Client: The target is an Actinomycetes protein containing a putative MazG NTP pyrophosphohydrolase catalytic core domain: MANRPPENWRAWMAQVARDVEAGILGPECADAAEMYSDSFLRATDSALEAFEEEMRGLTSPSDDEVFGTVERVVLALNAVDEDPGHDGAGYCTDEREQLCEYIDLTLGEHGVDVAALAARRGINRAEITDAWRDW

The starting antibody Fv is: VH: EVQLVESGGGLVQPGGSLRLSCAASGFTMDFDTMNWVRQAPGKGLEWVGQIRSEINSYTTHYAESVKGRFTISRDDSKNSLYLQMNSLKTEDTAVYYCARRLLLLRSLIAYWGQGTTVTVSS VL: DIVMTQTPLSLSVTPGQPASISCKSSQSLLERHGYTYLNWVLQKPGQSPQRLIYEVSNLDSGVPDRFSGSGSGTDFTLKISRVEAEDVGVYYCMQTYKYLTFGQGTKLEIK

Consultant: Every structure and outcome here is computed, not measured.

Client: Numbering sequentially along each chain, with H: and L: for the antibody and no prefix for the target, is L:His33Ala likely to strengthen binding?

Consultant: This CDR-L1 histidine has no assignable partners, because the starting design has no reliable pose. The swap probably weakens binding. Alanine may remove a useful polar group, and the start remains the baseline.

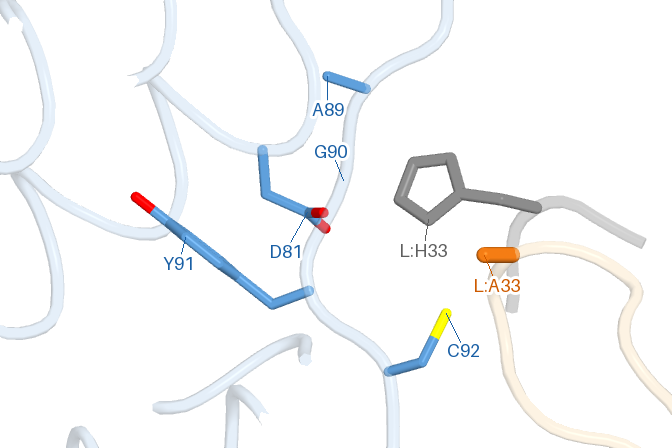
L:His33Ala with Asp81, Gly90 and Cys92, showing the old side chain in gray, the new in orange and target residues in blue. Here and below, any dashes link polar atoms that lie close in one sampled model; the text follows the consensus of the predictions, so the two can differ.

Client: Does L:Tyr37Leu + L:Tyr54Lys gain or lose affinity?

Consultant: These tyrosines sit in CDR-L1 and the framework, respectively, with unknown contacts. The candidate loses predicted affinity. Either aromatic ring could matter, but their effects cannot be separated.

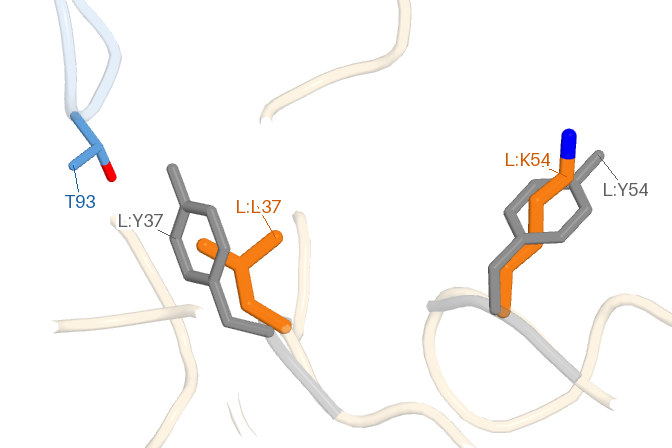
L:Tyr37Leu + L:Tyr54Lys with Thr93, the old binder overlaid on the new pose.

Client: Suppose L:His33Val is introduced. What happens?

Consultant: This replaces the same unplaced histidine, and binding probably weakens. No dependable pose emerges, but alanine and valine together suggest that small nonpolar side chains suit this position poorly.

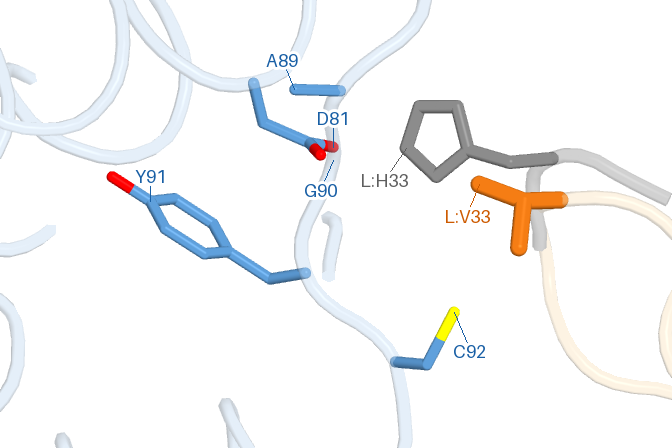
L:His33Val with Asp81, Gly90 and Cys92.

Client: In which direction does H:Arg106Tyr push binding?

Consultant: The arginine lies in CDR-H3, its partners uncertain. Predicted binding stays about level. Trading its charge for a ring leaves the pose unresolved.

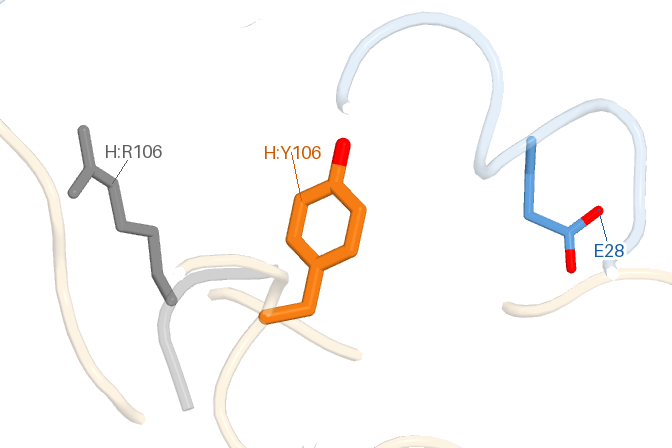
H:Arg106Tyr with Glu28, the old binder overlaid on the new pose.

Client: Is H:Leu102Tyr + H:Leu103Met likely to strengthen binding?

Consultant: Neither CDR-H3 leucine has trustworthy contacts, and the pair is probably neutral. Both replacements keep substantial hydrophobic surface, which may be why.

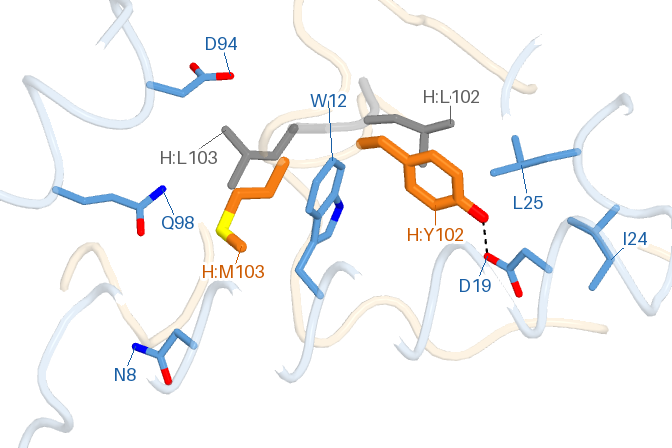
H:Leu102Tyr + H:Leu103Met with Trp12, Ile24, Leu25 and Asp94.

Client: Does H:Thr28Tyr + H:Arg52Tyr gain or lose affinity?

Consultant: What these CDR-H1 and CDR-H2 residues touch is unclear. Neither gain nor loss is expected, and the added rings bring no reliable contacts to interpret.

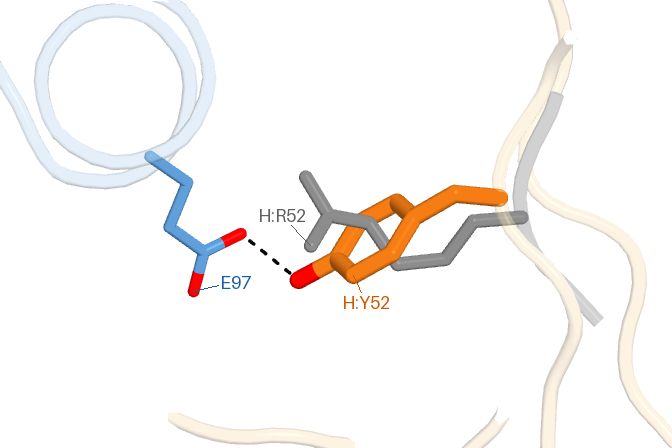
H:Arg52Tyr with Glu97.

Client: Suppose H:Leu103Val goes in alone. What happens?

Consultant: That leucine's partners are still unknown, and there is probably little change. Valine is shorter but also hydrophobic, so the swap may simply be conservative.

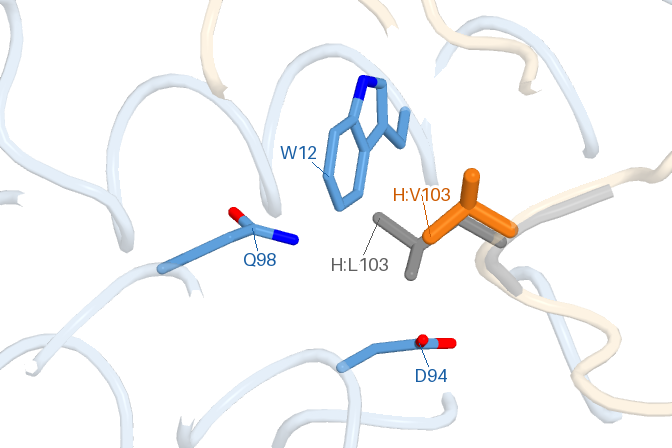
H:Leu103Val with Trp12, Asp94 and Gln98.

Client: Which way does H:Phe31Trp + L:Tyr97Asn push binding?

Consultant: These aromatics belong to CDR-H1 and CDR-L3, neither firmly placed on the target. Computed binding stays about where it is. One ring grows and the other goes, so both swaps may be tolerated, or they may cancel.

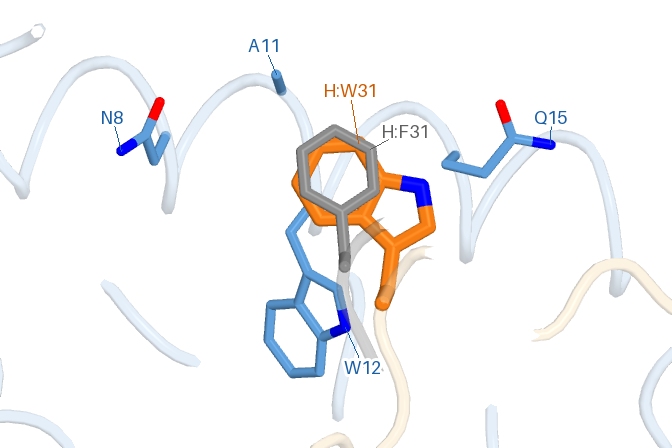
H:Phe31Trp with Ala11, Trp12 and Gln15.

Client: Is H:Arg106Gly + L:Tyr97Ile likely to strengthen binding?

Consultant: These CDR-H3 and CDR-L3 residues also lack defined partners. The candidate is probably neutral, and its pose is too uncertain to say why.

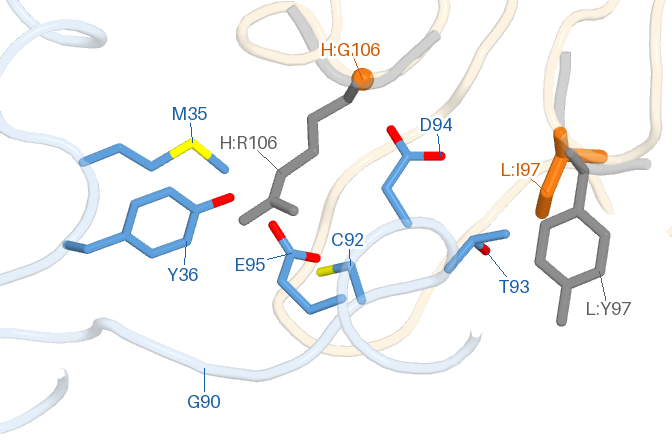
H:Arg106Gly + L:Tyr97Ile with Met35, Thr93, Asp94 and Glu95.

Client: Does H:Phe31Lys gain or lose affinity?

Consultant: The phenylalanine's contacts are undetermined in the baseline. The candidate loses predicted affinity. Since the earlier pair containing tryptophan holds level, this position may prefer a ring to a flexible, charged chain.

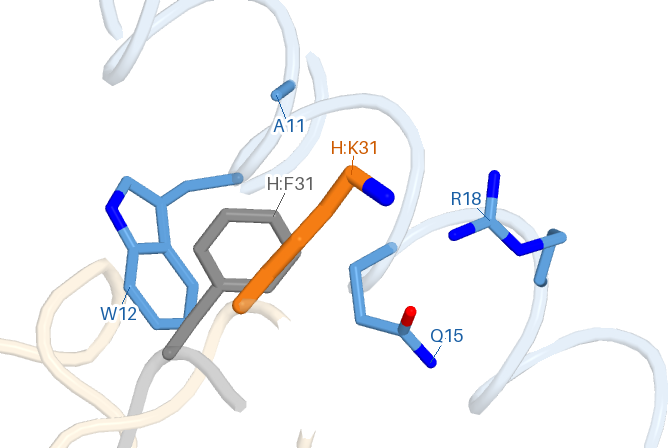
H:Phe31Lys with Trp12, Gln15 and Arg18.

Client: Suppose H:Asn56Asp + L:Asp60Tyr is introduced. What happens?

Consultant: The old residues, in CDR-H2 and CDR-L2, have no dependable contacts. Binding likely improves greatly, and this candidate becomes the baseline.

There is now a credible pose, with L:Tyr60 resting against Glu28. Replacing an acid with a ring plausibly removes repulsion and adds packing. H:Asp56 lies near Glu101, an unfavorable pairing of like charges, so the tyrosine is easier to rationalize, but neither swap is isolated.

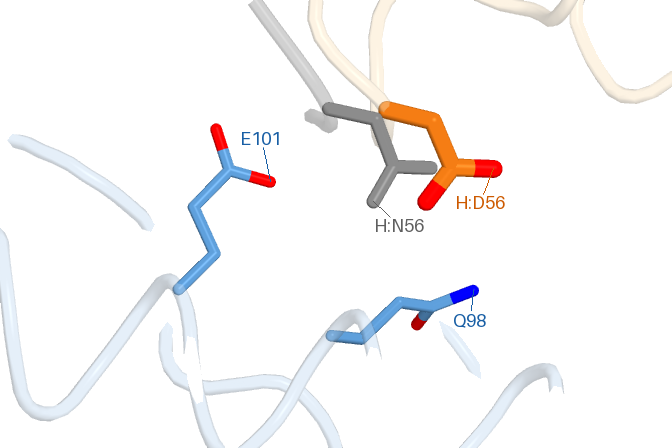
H:Asn56Asp with Gln98 and Glu101.

Client: In which direction does L:Glu31Asp push binding?

Consultant: This CDR-L1 glutamate lies against Cys92 and hydrogen-bonds to Thr93. Predicted binding goes sharply downward, and the pose becomes unreliable. Aspartate keeps the charge but is one carbon shorter, which suggests that reach matters here. The baseline keeps glutamate.

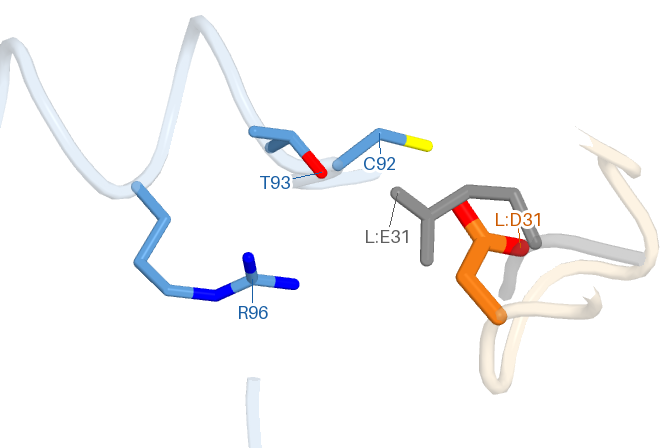
L:Glu31Asp with Cys92, Thr93 and Arg96.

Client: Is L:His33Lys likely to strengthen binding?

Consultant: In this baseline, the histidine hydrogen-bonds to Asp81 and nestles against it and Gly90. Yes, a gain is likely, and the swap carries forward.

Lysine forms a salt bridge with Asp81, hydrogen-bonds to its backbone and lies along Gly90 and Cys92. A long chain with a positive tip seems to suit this acidic spot. Alanine and valine offer neither reach nor a side-chain donor, consistent with their predicted losses in the starting design.

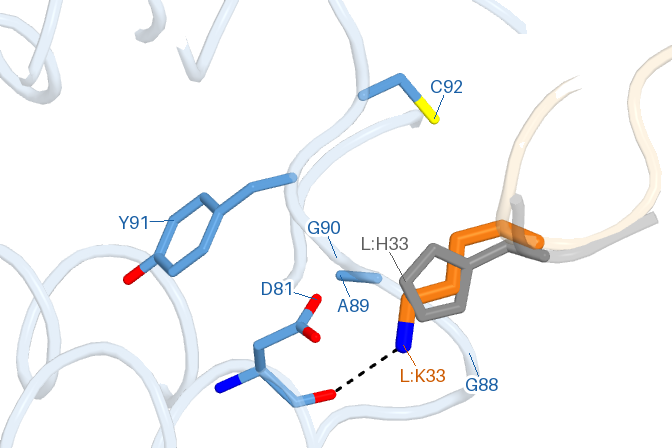
L:His33Lys with Asp81, Gly90 and Cys92.

Client: Does H:Leu103Gly + H:Leu104Gln gain or lose affinity?

Consultant: Both CDR-H3 leucines press on Trp12, and H:Leu104 also meets Asp94. The candidate gains a great deal of predicted affinity and becomes the baseline.

H:Gly103 only grazes Trp12 and Asp94, while H:Gln104 fits against Trp9, Trp12 and Tyr36 and hydrogen-bonds to Tyr36 and Gln98. Nearby, H:Arg106 moves its salt bridge from Glu95 to Asp94 and leans on Thr93, and H:Leu108 reaches Cys29. Glycine may let the loop resettle while glutamine satisfies polar groups among the rings, though the credit belongs to the pair.

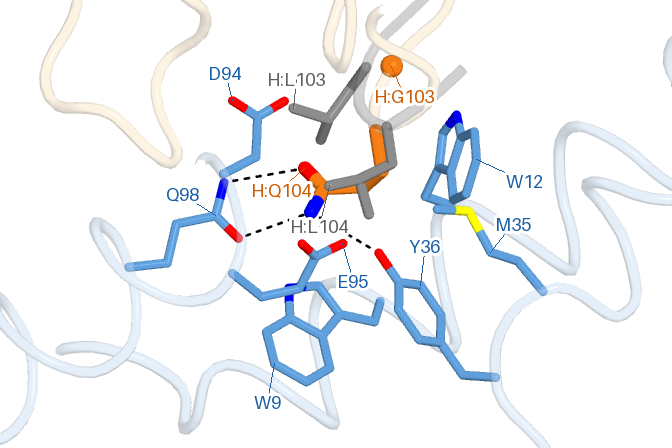
H:Leu103Gly + H:Leu104Gln with Trp9, Trp12, Tyr36, Asp94 and Gln98.

Client: Which design is best overall?

Consultant: The one carrying H:Asn56Asp + H:Leu103Gly + H:Leu104Gln + L:His33Lys + L:Asp60Tyr. It has a confidently modelled interface and far better predicted binding than the start. Its sequence is: VH: EVQLVESGGGLVQPGGSLRLSCAASGFTMDFDTMNWVRQAPGKGLEWVGQIRSEIDSYTTHYAESVKGRFTISRDDSKNSLYLQMNSLKTEDTAVYYCARRLGQLRSLIAYWGQGTTVTVSS VL: DIVMTQTPLSLSVTPGQPASISCKSSQSLLERKGYTYLNWVLQKPGQSPQRLIYEVSNLYSGVPDRFSGSGSGTDFTLKISRVEAEDVGVYYCMQTYKYLTFGQGTKLEIK

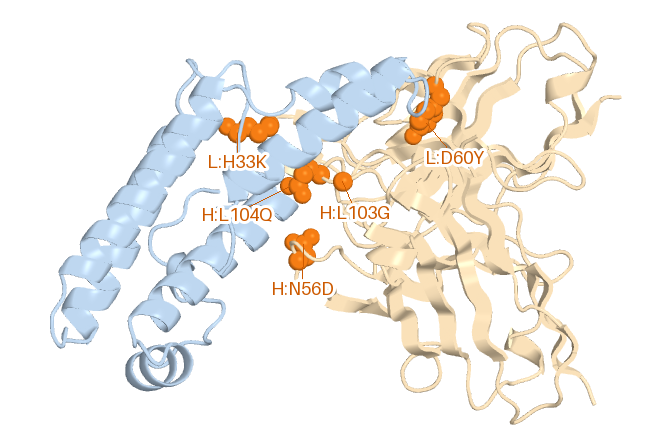
The final complex, with the target pale blue, the binder pale orange and side chains that differ from the start as orange spheres.

Client: What does this target want from a binder?

Consultant: The predictions favor positive side chains facing its acids: L:Arg32 and L:Lys33 at Asp81, and H:Arg52, H:Arg101 and H:Arg106 at Asp94, with H:Arg52 also reaching Glu97. Support for the arginines comes from contacts alone, since candidates replacing H:Arg52 or H:Arg106 look neutral in the poorly placed starting design.

Around Trp12, they favor an aromatic at H:31, a hydrophobic residue like H:Leu105, and tiny H:Gly103 paired with hydrogen-bonding H:Gln104. H:Leu102 and H:Leu108 cover the patch formed by Leu25 and Cys29. Glu28 takes packing from L:Tyr54 and L:Tyr60 plus a salt bridge from L:Arg51. H:Asp56 hydrogen-bonds to Gln98 in the final model, and L:Glu31 supplies the length to reach Thr93.

They disfavor shortening L:Glu31, small nonpolar residues at L:33, lysine at H:31, and the combination L:Tyr37Leu + L:Tyr54Lys.